# Designing a Minibinder for YtxJ

The target is the bacillithiol system protein YtxJ from unclassified Bacteroidota.

Target sequence: MKWIEINNTRELEQFLANADKTQPLIIFKHSTRCSVSRMSKQLFEGEWKNDKEVYLINVVENRETSNSVASKFGIQHESPQILVIKNGRCIYDASHSMIDANTVSGYM

Starting binder: QNIDFSKIDASPFSEKELLYMLEVSFELAITLGEILDFESPEDPTIYDNVINLIRWIKKQIREIEAAQ

Predicted complex (target, then binder):
């Protein structure tokens, strides 16, 4: 699978603006200093069997970008957290042990 | 040593037993991850094996549910 890092709010807006509105855009919020987040990301990587890229926000290094996602979509910030964005709306989110690649694949 | 879970027969385990094993394995992986942060061990093989066990358990549960 392929991760695409979102490093600032400008990149976030560009990725959202350029997204095919009929295709989901998937954002994974990851804390590099949290064992729960590292475990969740590793499990997701091993179970994701889709060719679609997943966007990654390092919440330790990019707090402003992470907070922008929460405010833009009205979804309380968590880490780890996955968000499925379609048609400019968050249609699914999950945090911590609820993050599951097979579930997310169901929104593709 | 890395364990190859693809060779393990799941037929002895019910879905309920697999769900319990999953819960326990999650807690173990979290604990092992915290130990790795604190101790900085040279070999993360036990942690990696628990991660692969979790993947195997989740696959078995999906297969049972798909057969229903």
């Amino acid at each position: 699978m392929k991760w695409i890092e979102i490093n600032n709010t400008r990149e976030l807006e560009q990725f959202l603006a350029n997204a095919d509105k009929t295709q989901p855009l998937i954002i994974f919020k990851h804390s590099t200093r949290c064992s729960v987040s590292r475990m969740s990301k590793q499990l997701f990587e091993g179970e994701w069997k889709n060719d679609k890229e997943v966007y990654l926000i390092n919440v330790v290094e990019n707090r402003e970008t992470s907070n922008s996602v929460a405010s833009k979509f009205g979804i309380q910030h968590e880490s780890p957290q996955i968000l499925v964005i379609k048609n400019g709306r968050c249609i699914y989110d999950a945090s911590h042990s609820m993050i599951d690649a097979n579930t997310v694949s169901g929104y593709m | 040593q890395n364990i190859d879970f693809s060779k393990i027969d799941a037929s002895p385990f019910s879905e309920k037993e697999l769900l319990y094993m999953l819960e326990v394995s999650f807690e173990l992986a979290i604990t092992l991850g915290e130990i790795l942060d604190f101790e900085s061990p040279e070999d993360p093989t036990i942690y990696d094996n628990v991660i692969n066990l979790i993947r195997w358990i989740k696959k078995q549960i999906r297969e049972i549910e798909a057969a229903q």

All structures and outcomes here are computed predictions, untested by experiment.

## 1. A29E

The A29E swap is inferior by the score to the starting design, which remains the reference. Ala29, in the binder's first helix, rests against target Met39, whereas the glutamate variant cannot be placed reliably. A larger, charged side chain probably fits poorly against this nonpolar neighbor.

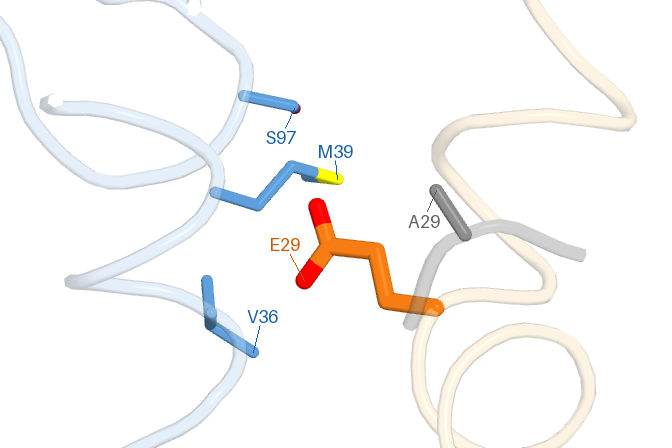
A29E overlaid on the earlier pose, with the old side chain gray, the new one orange, and target Val36, Met39 and Ser97 blue. Dashes in these pictures mark polar contacts in a single prediction; the text goes by what most predictions agree on, which may be fewer bonds.

## 2. F26K

F26K is far superior by the score and becomes the reference. In the first helix, Phe26 lies against target Ser97, while Lys26 meets target Met39.

Contacts also shift elsewhere. Binder Phe38, Tyr47 and Ile51 gain packing against target Arg38, Gln42 and Met39, respectively. Binder Asp37 loses its salt bridge to target Arg38, and binder Arg55 its hydrogen bond to the target's Gln42 backbone. Removing the bulky ring may let the binder settle more snugly.

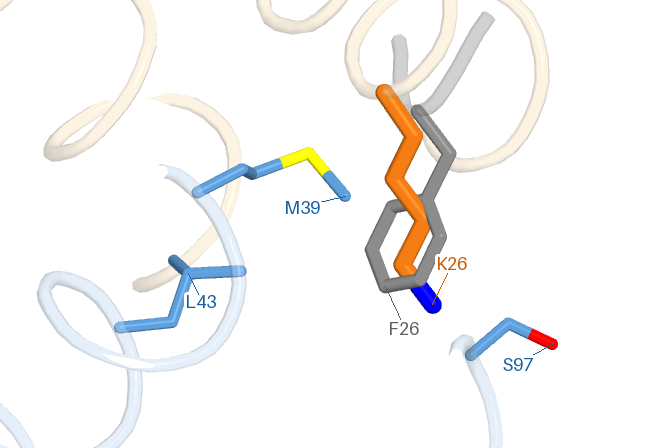
F26K with target Met39, Leu43 and Ser97.

## 3. F38G

By the score, F38G is inferior and is dropped. The binder's loop residue Phe38 lies against target Arg38, but glycine makes no lasting contact. Binder Tyr47 and Asp48 also lose packing and a hydrogen bond, respectively, with target Gln42. Aromatic rings pair well with arginine, and this one may steady the surrounding interface.

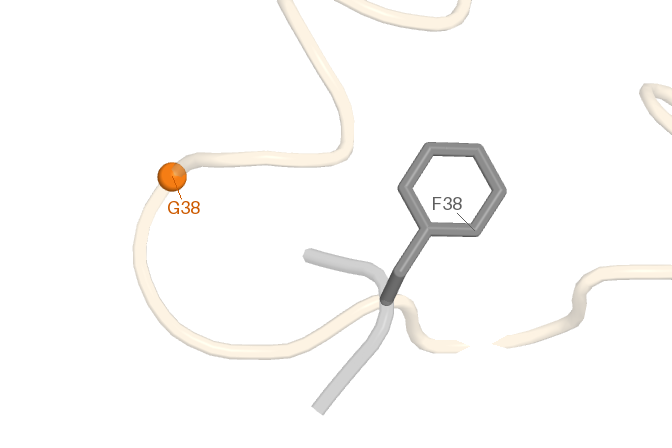
F38G, with the old binder overlaid on the new pose and no target residue close enough to draw.

## 4. I54G

I54G proves far inferior by the score. Ile54, in the binder's second helix, presses against target Leu43; with glycine, no dependable binding pose emerges. The swap likely both empties a hydrophobic contact and weakens the helix.

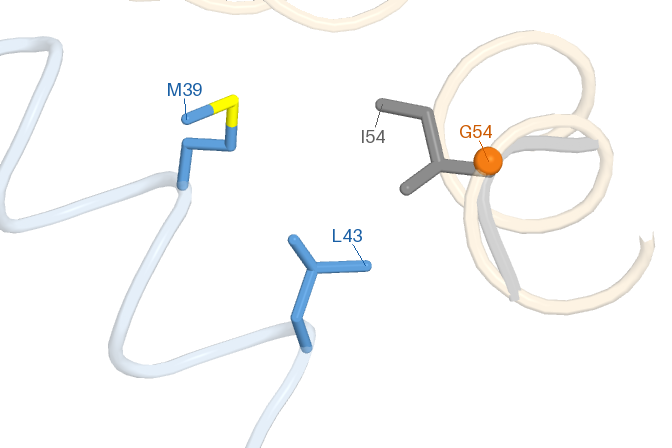
I54G overlaid on the earlier pose, with target Met39 and Leu43.

## 5. R55S

R55S is superior by the score and joins Lys26 in the reference. From the second helix, Arg55 contacts target Leu43, Gly46 and Glu47 and hydrogen-bonds to the Gly46 backbone, but it also sits near the positive charge of target Lys49. Ser55 touches and hydrogen-bonds to target Glu47, while binder Arg62 loses packing against target Asn102. Relief of charge repulsion plausibly outweighs the lost contacts.

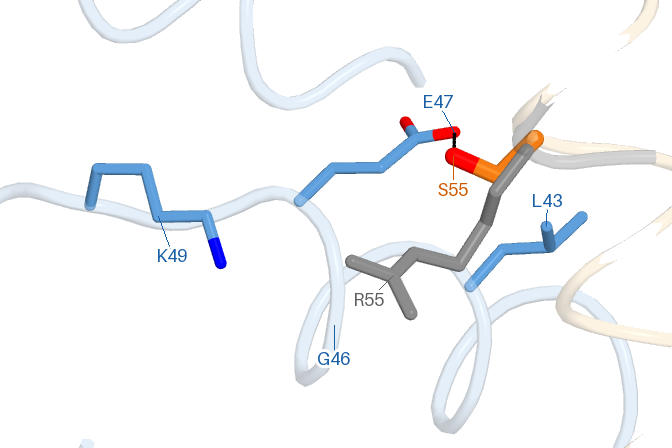
R55S with target Leu43, Gly46, Glu47 and Lys49.

## 6. L19E

The score rates L19E inferior, so leucine stays. Neither residue at this first-helix position holds a contact with the target, suggesting an indirect effect, perhaps on the binder's fold. At target Arg38, packing by binder Phe38 gives way to a salt bridge from binder Asp37.

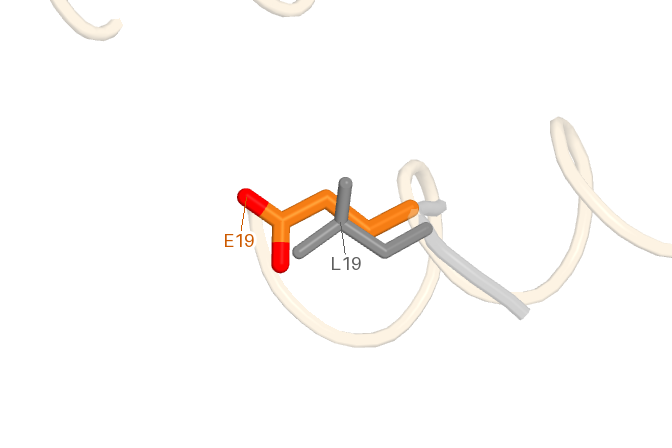
L19E, with no target residue close enough to draw.

## 7. Y47H

Y47H is far inferior by the score. Tyr47, in the binder's second helix, lies against target Arg38 and Gln42 and hydrogen-bonds to the target's Met39 backbone. Histidine only grazes Gln42, probably because it lacks tyrosine's broad ring and long reach. Binder Arg62 regains packing against target Asn102, and binder Asp37 again replaces Phe38 as the partner of target Arg38.

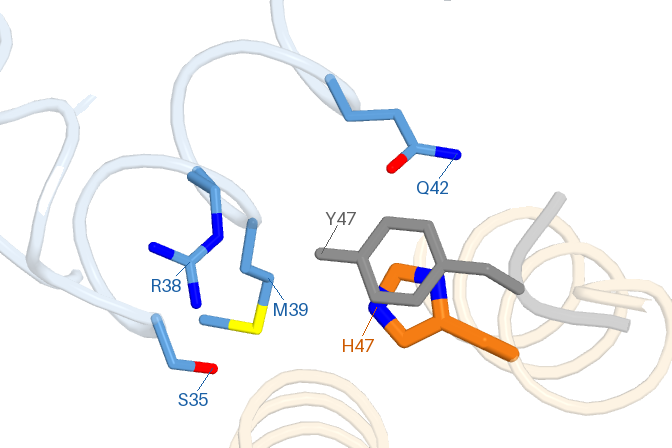
Y47H with target Ser35, Arg38, Met39 and Gln42.

## 8. R62L

With R62L, the design is far inferior by the score. Arginine and leucine at this second-helix position both merely brush target Asn102, so direct contacts do not explain the drop. Once more, target Arg38 loses binder Phe38 and forms a salt bridge with binder Asp37.

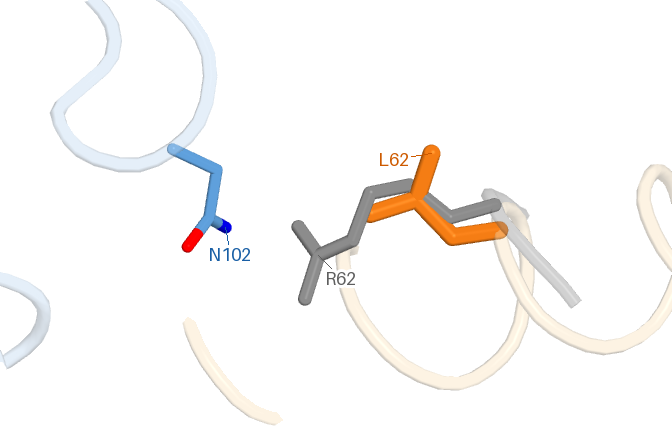
R62L with target Asn102.

## 9. Y47K

Y47K comes out far inferior by the score. Binder Tyr47's contacts with target Arg38, Met39 and Gln42 give way to an uncertain pose. Like histidine, lysine probably cannot match tyrosine's shape and hydrogen bond, and its charge may also repel Arg38.

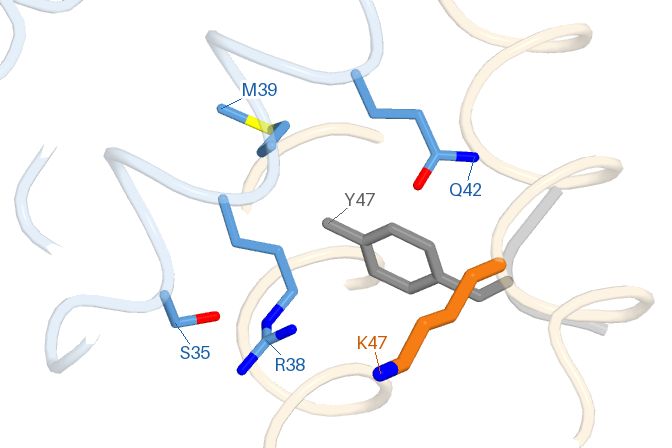
Y47K overlaid on the earlier pose, with target Ser35, Arg38, Met39 and Gln42.

## 10. K26E

K26E is comparable to the reference by the score, and lysine is retained. Both side chains rest against target Met39. Since reversing the charge matters so little, the gain in step 2 is unlikely to come from lysine's positive charge.

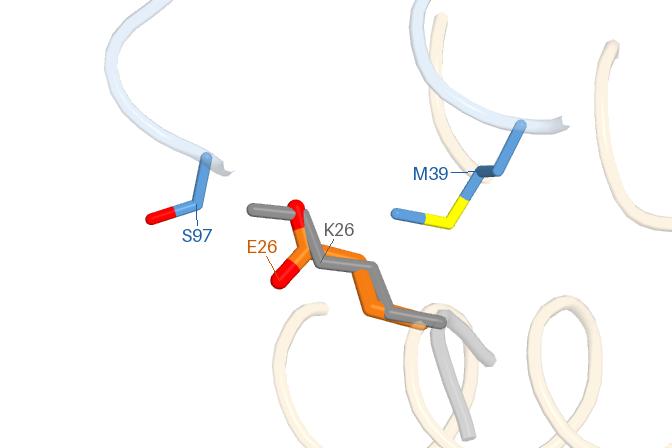
K26E with target Met39 and Ser97.

## 11. G33L

The G33L swap is far inferior by the score. Gly33, in the binder's first helix, lightly touches target Ser35 and Arg38, and the leucine variant finds no reliable pose. The helix may pass too close to the target here to accommodate a bulky side chain.

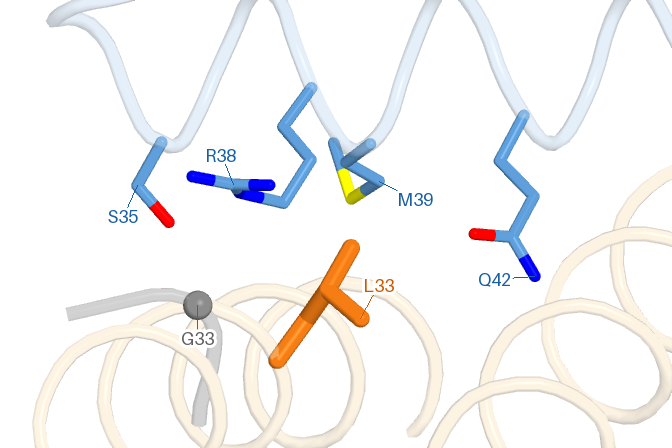
G33L overlaid on the earlier pose, with target Ser35, Arg38, Met39 and Gln42.

## 12. R62G

By the score, R62G is far inferior. Even the faint contact with target Asn102 disappears, and target Arg38 trades binder Phe38 for Asp37. As leucine also fares badly, glycine's flexibility is unlikely to be the whole explanation.

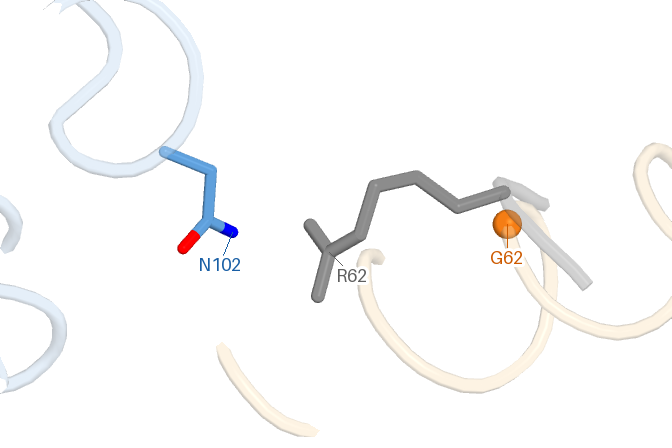
R62G with target Asn102.

## 13. R62M

R62M is likewise far inferior by the score, so Arg62 stays. Methionine skims target Asn102 just as arginine does, leaving the contacts uninformative. All three replacements remove a positive charge, which may matter near the target's acidic Glu47 and Asp100.

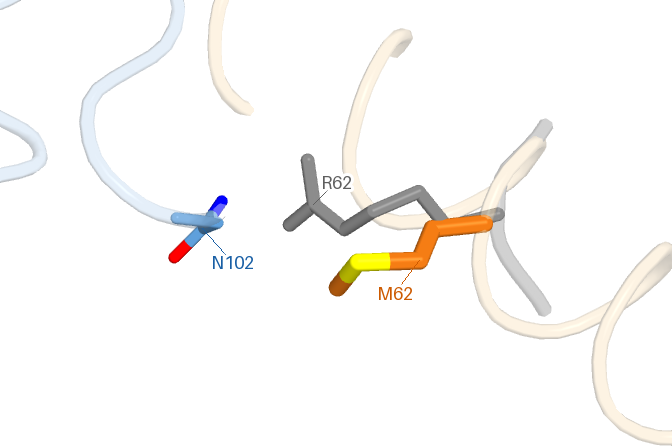
R62M with target Asn102.

## 14. G33N

G33N is far inferior by the score. Where glycine makes only light contact, Asn33 packs against target Ser35 and Arg38, hydrogen-bonding to the backbone of the former and to the latter. Binder Tyr47 also gains a hydrogen bond to target Gln42.

However, established hydrogen bonds break: binder Ile30's backbone to target Ser35, binder Tyr47 to the target's Met39 backbone, and binder Asp48 to target Gln42. Together with G33L, this suggests that added bulk disturbs the fit, even when it makes contacts of its own.

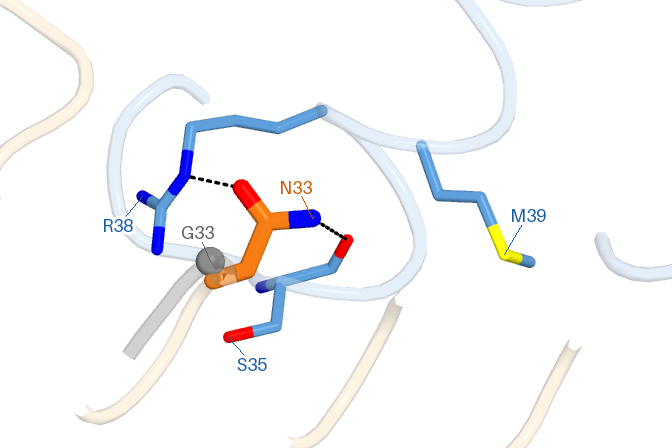
G33N with target Ser35, Arg38 and Met39.

## 15. K58Y

The score places K58Y as far inferior. Lys58, in the binder's second helix, forms salt bridges with target Glu47 and Asp100, whereas the tyrosine variant has no trustworthy pose. A neutral ring cannot offset these acidic charges, which likely accounts for the drop.

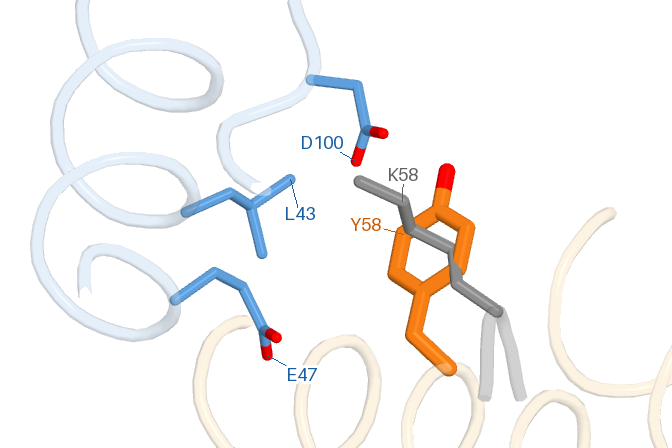
K58Y with target Leu43, Glu47 and Asp100.

## 16. K26V

K26V is on a par with the reference by the score and is not adopted. Valine keeps lysine's contact with target Met39. Positive, negative and small nonpolar residues all serve here, supporting the inference that step 2 helped mainly by removing phenylalanine.

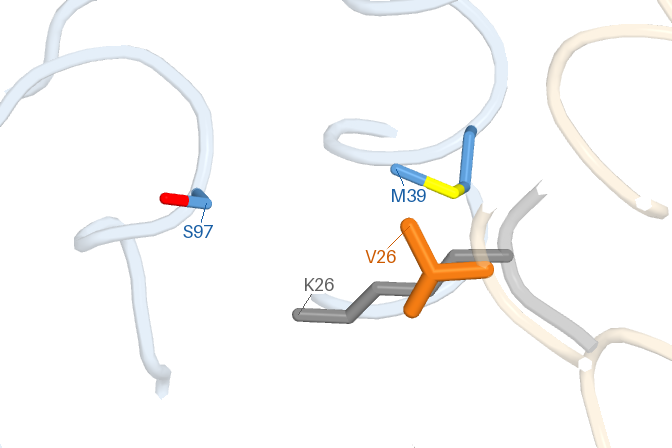
K26V with target Met39 and Ser97.

## 17. S55I

S55I is superior by the score and becomes the reference. Isoleucine gives up serine's hydrogen bond to target Glu47 but lies across target Leu43, Gly46 and Glu47. It appears to restore the original arginine's packing without placing a positive charge near target Lys49.

Binder Arg62 also gains a salt bridge with target Glu47 and packs against target Asn102, which may contribute. Binder Asp48 loses its hydrogen bond to target Gln42.

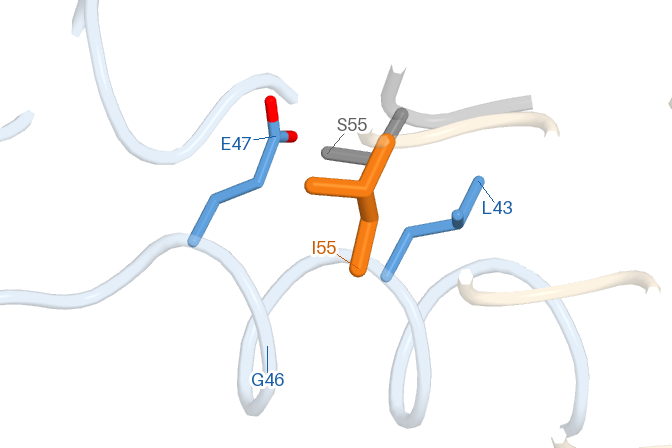
S55I with target Leu43, Gly46 and Glu47.

## 18. F38L

F38L is inferior by the score, so phenylalanine remains. Leucine fails to hold the loop's contact with target Arg38, which instead gains a hydrogen bond to binder Gly33's backbone and a salt bridge with binder Asp37. With glycine also inferior, the aromatic ring seems to matter more than hydrophobicity alone.

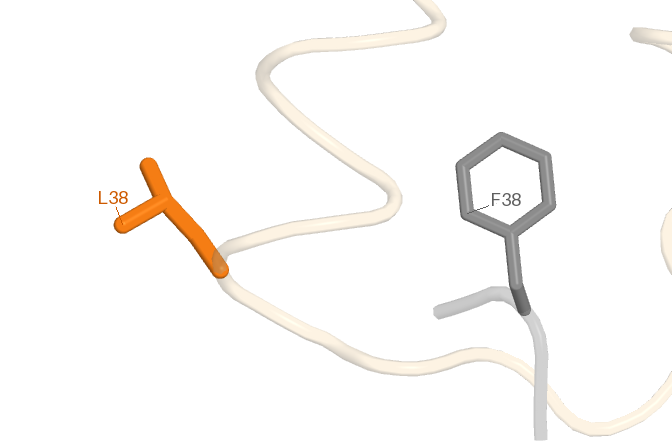
F38L, with the old binder overlaid on the new pose and no target residue close enough to draw.

## 19. E17D

E17D leaves the design essentially unchanged by the score, and glutamate is kept. Neither residue at this first-helix position makes a persistent target contact, and the swap preserves the charge.

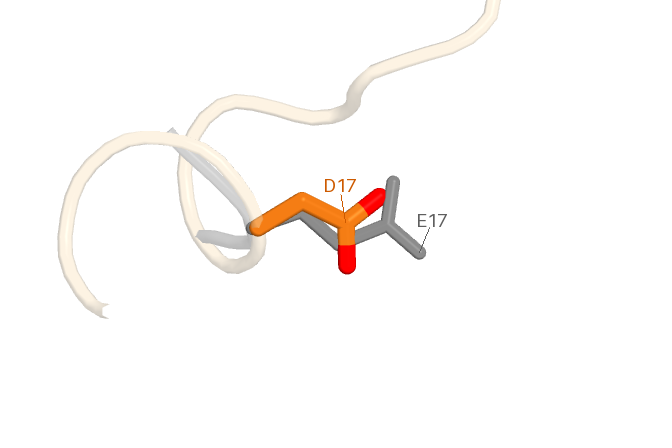
E17D, with no target residue close enough to draw.

## What YtxJ wants from a binder

The best design is the reference from step 17, carrying F26K/R55I relative to the start. It is far superior to the starting design by the score, and its interface is predicted with confidence.

Final binder: QNIDFSKIDASPFSEKELLYMLEVSKELAITLGEILDFESPEDPTIYDNVINLIIWIKKQIREIEAAQ

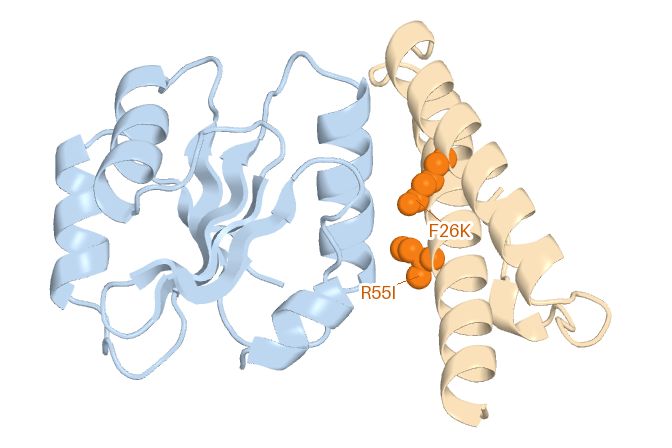
The final complex, with the target pale blue, the binder pale orange and side chains that differ from the start as orange spheres.

The predictions favor a nonpolar center over target Val36, Met39 and Leu43, supplied by binder Ala29, Ile30, Ile51, Ile54 and Ile55, although Ile30 and Ile51 were never varied. On one side, they favor aromatic residues: binder Phe38 against target Arg38, and binder Tyr47 against target Arg38 and Gln42, with a hydrogen bond to the Met39 backbone. On the other, they favor positive charge, with binder Lys58 pairing with target Glu47 and Asp100, and binder Arg62 with target Glu47.

Binder position 33 is best left as glycine, while position 26 accepts lysine, glutamate or valine. The predictions disfavor phenylalanine at 26, glutamate at 19 or 29, glycine at 54, arginine at 55 near target Lys49, and loss of the aromatic or basic anchors.